A Minibinder for Bacterial Thymidine Kinase

The starting design was a helical minibinder of 88 residues, modelled with three of its helices lying against a bacterial thymidine kinase. All structures and effects on binding described here were computed rather than measured, and may be mistaken.

Target sequence: MAQLYFRYGAMNASKSIQLLTVAHNYEQSGKKVLVFTPAIDDRYGVGKVASRVGISREAIPISDDTDIFAIVAGEESRPHCVLVDEGQFLGKQHVEQLVKIVDELDIPVIVYGLLKDFKNQLFPGSAHLLCEADKIEEIKTVCVYCNKKATHILKFKDGRPVYTGETIEIGGNDTYSSVCRRHYYHPPAAY

Starting binder sequence: GRARLLEVMERLLRKMVKFYREEMGNPFKVEFAEAALKNVLNPEKLENDTIYEIVAIMQWLYEEDGPISDDELQELFDAQKEYFQELQ

A model of the two together, with the target as the first chain:
Amino acid sequence: MAQLYFRYGAMNASKSIQLLTVAHNYEQSGKKVLVFTPAIDDRYGVGKVASRVGISREAIPISDDTDIFAIVAGEESRPHCVLVDEGQFLGKQHVEQLVKIVDELDIPVIVYGLLKDFKNQLFPGSAHLLCEADKIEEIKTVCVYCNKKATHILKFKDGRPVYTGETIEIGGNDTYSSVCRRHYYHPPAAY
Amino acid sequence: GRARLLEVMERLLRKMVKFYREEMGNPFKVEFAEAALKNVLNPEKLENDTIYEIVAIMQWLYEEDGPISDDELQELFDAQKEYFQELQ
Repeated sequence: MAQLYFRYGAMNASKSIQLLTVAHNYEQSGKKVLVFTPAIDDRYGVGKVASRVGISREAIPISDDTDIFAIVAGEESRPHCVLVDEGQFLGKQHVEQLVKIVDELDIPVIVYGLLKDFKNQLFPGSAHLLCEADKIEEIKTVCVYCNKKATHILKFKDGRPVYTGETIEIGGNDTYSSVCRRHYYHPPAAY
Repeated sequence: GRARLLEVMERLLRKMVKFYREEMGNPFKVEFAEAALKNVLNPEKLENDTIYEIVAIMQWLYEEDGPISDDELQELFDAQKEYFQELQ
């Protein structure tokens, strides 16, 4: 039976590479996959899944009016799997369309994304995915300050930790680190 | 600091490149390891977010089937910890 998976990490660390690896594994076995990514993420060009090391793949862009179900159902040959990057940016309607792909087409769907932002609040798309996913899986990364699992996103602005402000910013002074809960609330002193 | 972290990353990535080139059936892991190494060998353009991404992927590959040992992974984490604590 096909299932809806939500695979989340504390940051965008290894998620795109893991998505690309799953796509490669299916295609190595002669199996077709479709890859989607939200159009709002245009850092590497609209419709690309990319890593910071320079590896990328074409993907189908998702905008507010995209009907993901119709695209998958309209394929000449049945995909064996549907992969979605940056799931935290999906709308409720998109998550409902993914559910229909699983339930009506019997095609597994794997969504990769963030769970929560630097304010320790769920992204709206992630909340919808948590409500609908059959499998919720954490992608393990290590805290930059210790050997514990990273579970939180710590934002620094001008060398100081910040816990409020805009969730999506383009700025030269901002840095983000994946940290354990202890270091999220008690970061190393920046006196 | 940074120099130590990059030195550890380079050494382990070279081990990974050699291993994945010699293994059949996973040219994507070769491509990643080579791309990561290329970034580490160009340290003047290497951003901290990219460093963290490479370390996280090395951890993931260790957990899957990577050639680095528990002690080497710990050495990598210790170097990362040291560097990022210095940034504060």

In helix 2 of the binder, Phe28, Phe32 and Ala35 covered a largely nonpolar patch that included target Ile17, Leu20, Val53 and Ile55. Helix 3 ran through the middle of the site, with Tyr52 against target Val144, Glu53 beside target Arg52, and Trp60 on the target helix bearing Gln18 and Thr21. Helix 4 followed the target loop around Tyr145. Each trial made one substitution in the template, meaning the best design up to that point.

1. With leucine in place of Glu53, in helix 3, the binder was predicted to bind far more weakly. The glutamate had rested against target Ala13, Ser51 and Arg52 and formed a hydrogen bond to the backbone of that arginine. The leucine variant could not be placed reliably, so its contacts were unknown, but a nonpolar side chain plausibly suited this polar spot poorly.

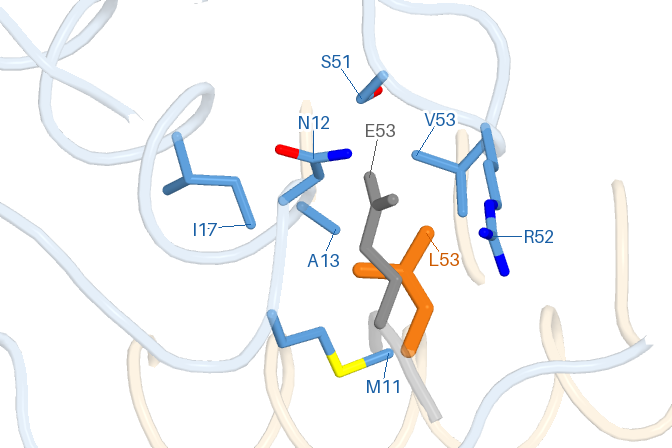
Leucine (orange) in place of Glu53 (gray), with target residues in blue, including Ala13, Ser51 and Arg52. Dashes in these pictures mark polar contacts in a single prediction; the discussion ignores those that don't recur across predictions.

2. Tyrosine in place of Glu53 lowered the predicted affinity. The ring kept the same neighbors, reached target Ile17 and Val53, and made a hydrogen bond to target Ser16, but the bond to the backbone of target Arg52 was gone. Broader contact apparently did not make up for it, and the starting design remained the template.

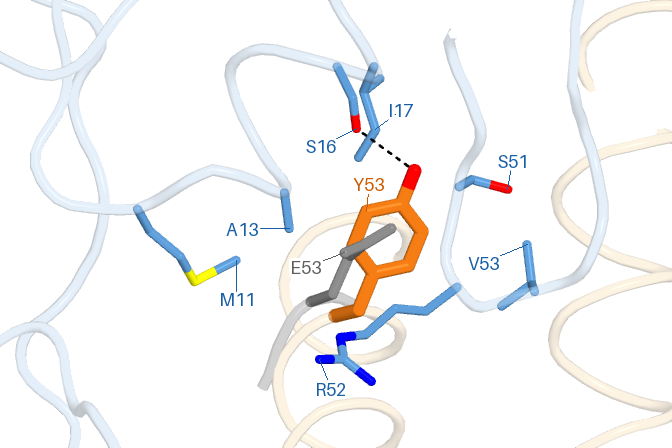
Tyrosine in place of Glu53, shown with target Ser16, Ile17, Arg52 and Val53.

3. Arginine in place of Gln85, in helix 4, was predicted to stabilize the complex greatly. Both side chains lay against target Tyr145 and bonded to its backbone, so the local contacts did not explain the gain. Farther away, binder Asp49, Tyr52 and Glu53 all came into contact with target Asn12, which may have reflected a closer seating of helix 3. This variant became the template.

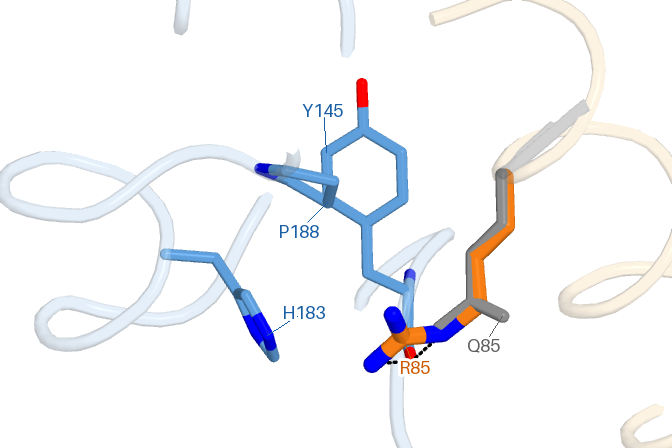
Arginine in place of Gln85, with target Tyr145, His183 and Pro188.

4. The predicted effect of asparagine in place of Lys81, one turn earlier in helix 4, was strongly negative. Asparagine still touched target Tyr145 and added hydrogen bonds to target Asn147 and the backbone of target Cys146. However, helix 3 lost contacts with target Asn12 and Gln18, suggesting that the new bonds came at a cost to the fit elsewhere.

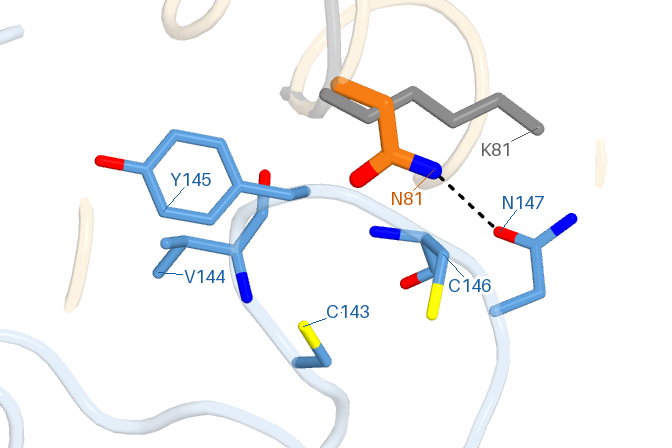
Asparagine in place of Lys81, beside target Tyr145, Cys146 and Asn147.

5. Predicted affinity fell sharply with serine in place of Gln59, in helix 3. The glutamine had only grazed target Lys140, Thr141 and Val142, and serine made no lasting contact. So small a local change hardly accounted for the result. The cause may have been indirect since, among other shifts, binder Tyr52 lost its hydrogen bond to target Thr141 and its contact with target Asn12.

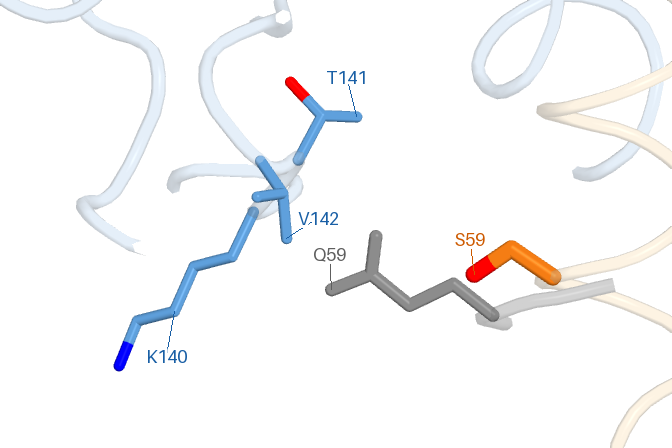
Serine in place of Gln59, with target Lys140, Thr141 and Val142.

6. Glutamine in place of Thr50, near the start of helix 3, was inferior by the score. Threonine had both leaned on target Arg52 and hydrogen-bonded to it, whereas the longer glutamine bonded to its backbone. The arginine's salt bridge switched from binder Glu47 to Glu53. The compact threonine seemed to support the more favorable arrangement, and it was kept.

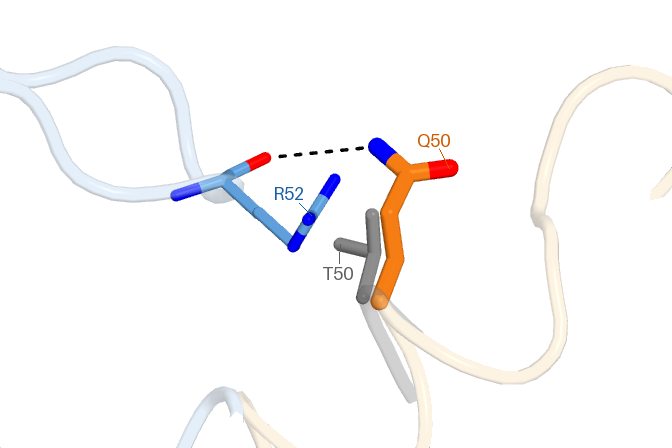
Glutamine in place of Thr50, next to target Arg52.

7. Asparagine in place of Phe28, in helix 2, was predicted to destabilize the complex. The phenyl ring had spanned Leu20, Thr21 and His24 on a target helix. Asparagine kept the latter two contacts and hydrogen-bonded to the threonine, but no longer reached the leucine. Nonpolar coverage was probably worth more here than an added polar bond.

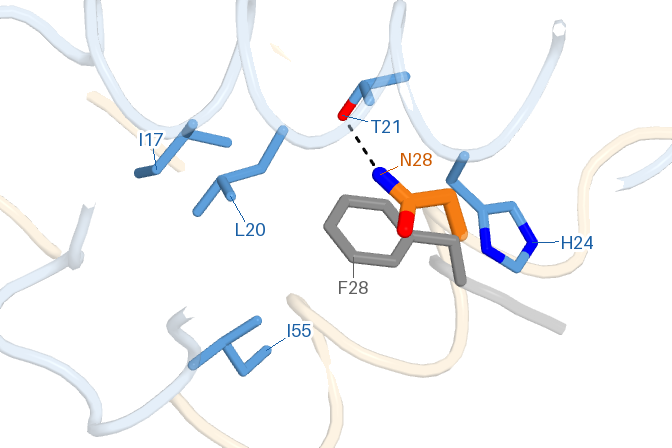
Asparagine in place of Phe28, with target Leu20, Thr21 and His24.

8. With asparagine in place of Ile57, in helix 3, the binder was predicted to bind more tightly. Asparagine preserved the contact with target Ile17 and added one with target Ser14, although helix 4 lost a hydrogen bond to target Asn147 and the binder's tail left target Phe156. A small amide may have suited this partly polar spot better than a branched hydrocarbon. Asn57 joined Arg85 in the template.

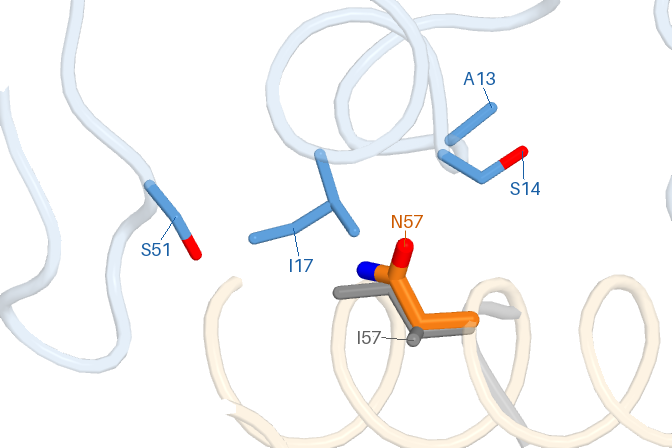
Asparagine in place of Ile57, among target Ala13, Ser14, Ile17 and Ser51.

9. Glutamate in place of Asp49, early in helix 3, left predicted affinity about the same. Either acid lay against target Asn12 and Arg52, so the position appeared to tolerate an extra methylene group with the charge unchanged. The template kept its aspartate.

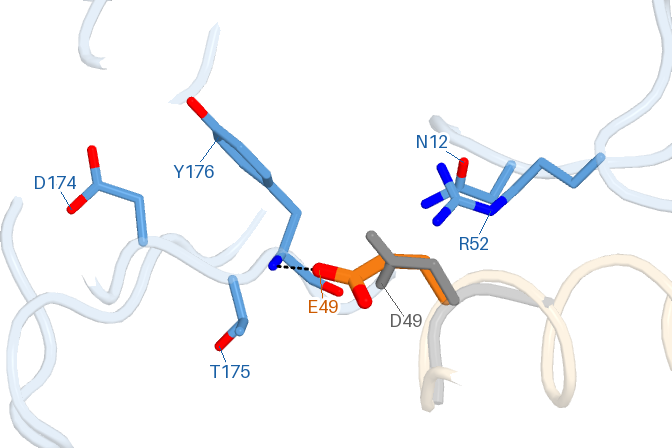
Glutamate in place of Asp49, with target residues including Asn12 and Arg52.

10. Aspartate in place of Trp60, in helix 3, was far inferior by the score. The indole had covered target Ser14, Ile17, Gln18 and Thr21, whereas aspartate offered only a hydrogen bond to the glutamine. Binder Phe32 also lost touch with target Ile17. A short, charged side chain presumably left too much of this target helix uncovered.

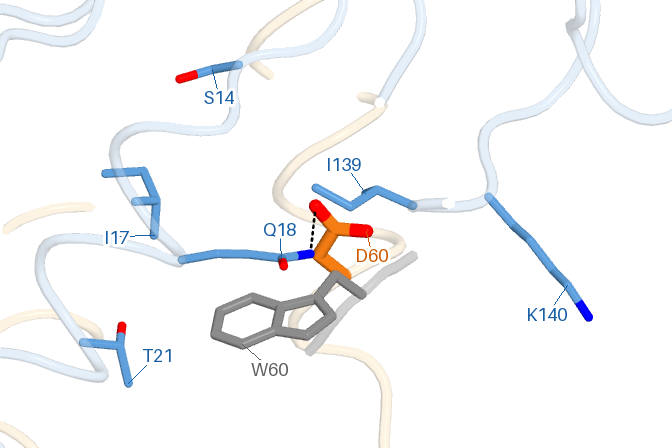
Aspartate in place of Trp60, facing target Ser14, Ile17, Gln18 and Thr21.

11. The predicted effect of glutamine in place of Tyr52, in helix 3, was roughly neutral. Tyrosine had hydrogen-bonded to target Thr141 and the backbone of target Val142. Glutamine stayed against target Asn12 and Val144 and bonded instead to target Ser177 and the backbone of target Tyr176 and Ser178. One polar network seemingly compensated for the other, and the tyrosine was retained.

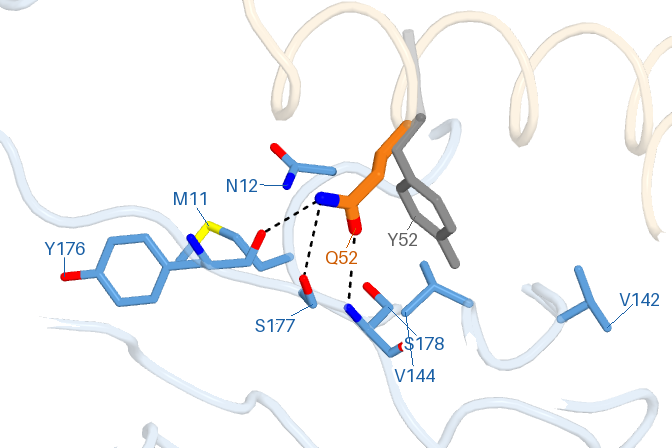
Glutamine in place of Tyr52, with target Asn12, Val144, Tyr176, Ser177 and Ser178.

12. Predicted affinity fell with tryptophan in place of Tyr52. Of the tyrosine's partners, the larger ring touched only target Asn12, and it made no hydrogen bond to the target. Taken with the glutamine variant, this suggested that polar bonds to the target mattered more at this position than aromatic bulk.

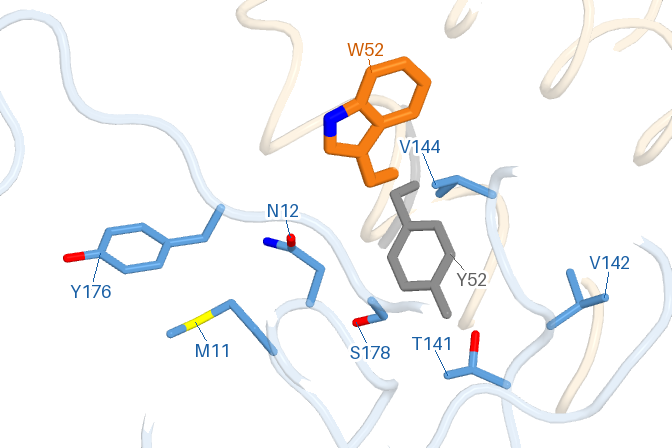
Tryptophan in place of Tyr52, with target Asn12, Thr141, Val142 and Val144.

13. Serine in place of Trp60 was predicted to destabilize the complex severely. Serine hydrogen-bonded to target Ser14 and Gln18 but gave up the indole's packing, including that with target Ile17 and Thr21. Binder Glu53 also lost its bond to target Ser51. Because serine is neutral, lost surface was a likelier common cause than charge for this result and the aspartate one.

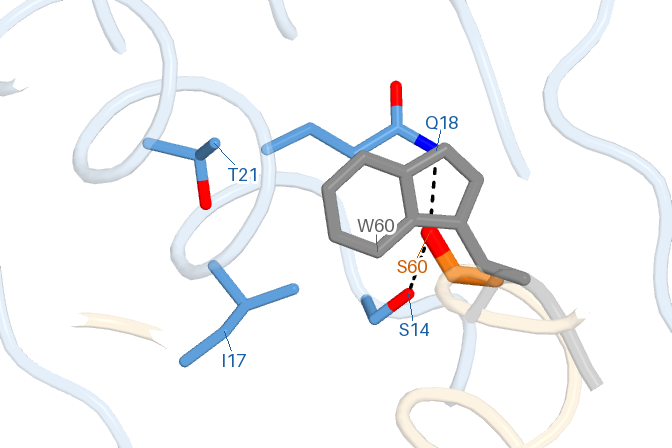
Serine in place of Trp60, alongside target Ser14, Ile17, Gln18 and Thr21.

14. A variant with histidine in place of Trp60 was predicted to bind more weakly. The imidazole touched and hydrogen-bonded to target Gln18 but reached none of the indole's other partners. The penalty was milder than for aspartate or serine, consistent with a smaller ring recovering part of the packing. Tryptophan stayed in the template.

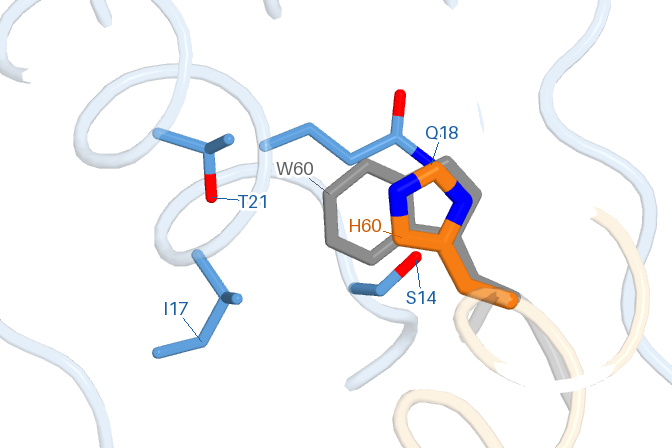
Histidine in place of Trp60, with target Ser14, Ile17, Gln18 and Thr21.

15. Predicted affinity rose with isoleucine in place of Phe32, in helix 2. Isoleucine remained against target Ile17 and Ile55 but no longer met target Val53. Elsewhere, binder Gln74 regained its bond to target Asn147 and binder Gln88 returned to target Phe156, while binder Asn57 parted from target Ser14. The smaller nonpolar side chain may have let the whole binder settle better, and it was carried forward.

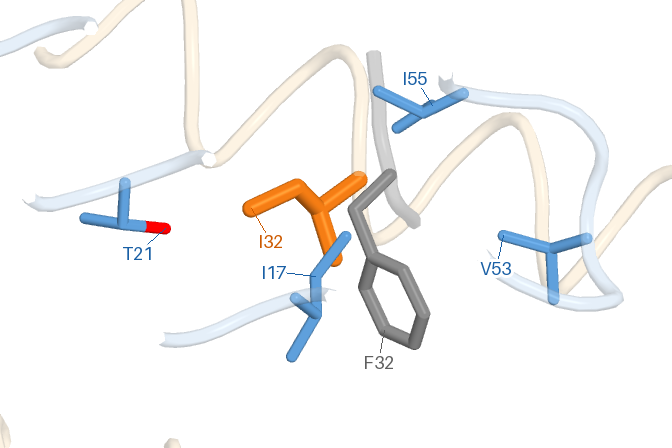
Isoleucine in place of Phe32, among target Ile17, Thr21, Val53 and Ile55.

16. Arginine in place of Phe84, in helix 4, had a negative predicted effect. Phenylalanine had rested on target Val144 and Tyr145, and arginine kept only the valine. Binder Tyr52 also lost its hydrogen bonds to the same target loop. A flexible, charged side chain was probably a poor match for this nonpolar surface.

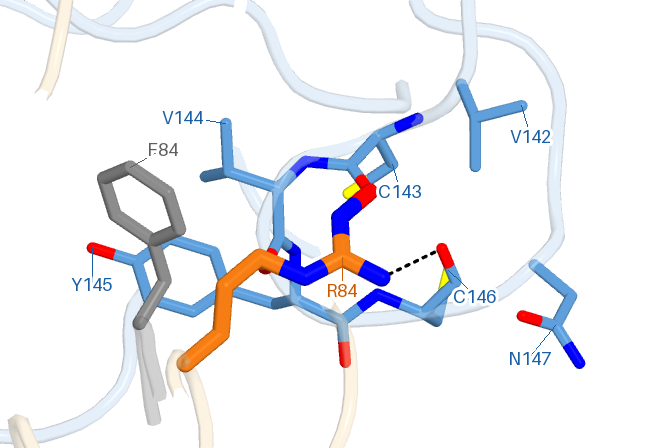
Arginine in place of Phe84, with the target loop from Val142 to Asn147.

17. Tryptophan in place of Gln74, in helix 4, was about level with the template by the score. A hydrogen bond to target Asn147 gave way to packing against the same residue, apparently an even exchange. The substitution was not adopted.

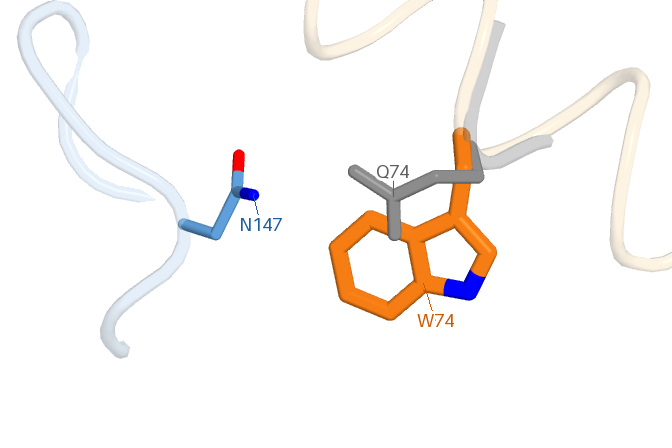
Tryptophan in place of Gln74, beside target Asn147.

The best design of the series carried isoleucine in place of Phe32, asparagine in place of Ile57 and arginine in place of Gln85. It was predicted to bind far more tightly than the starting design, and its interface was modelled with confidence.

Final binder sequence: GRARLLEVMERLLRKMVKFYREEMGNPFKVEIAEAALKNVLNPEKLENDTIYEIVANMQWLYEEDGPISDDELQELFDAQKEYFRELQ

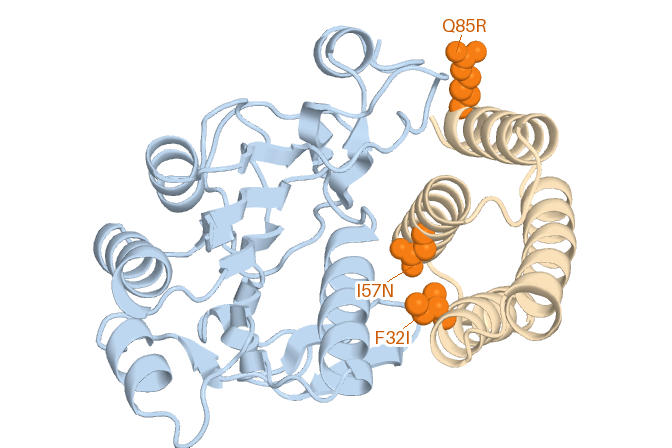
The final complex, with the target in pale blue, the binder in pale orange, and binder Ile32, Asn57 and Arg85 as orange spheres.

For this target, the predictions favored nonpolar packing on either side of a polar center. On one side, binder Phe28 and Trp60 spread large rings over the target helix bearing Ile17 and Thr21, with a branched nonpolar residue preferred at binder position 32 and a small amide at 57. On the other, binder Lys81, Phe84 and Arg85 gathered around target Tyr145, where a nonpolar ring flanked by long basic side chains fared best. In the center, binder Thr50 and Glu53 supplied hydrogen bonds to target Arg52, while binder position 52 accepted tyrosine or glutamine, each able to bond to the target. Glutamine was much preferred to serine at binder position 59, whereas positions 49 and 74 tolerated the one alternative tried at each.

The predictions argued against shrinking binder Trp60, making Phe28 or Phe84 polar, shortening Gln59 or Lys81, enlarging Thr50 or Tyr52, and exchanging Glu53 for a nonpolar or aromatic residue. A new hydrogen bond generally did not raise predicted affinity when existing packing was lost along the way.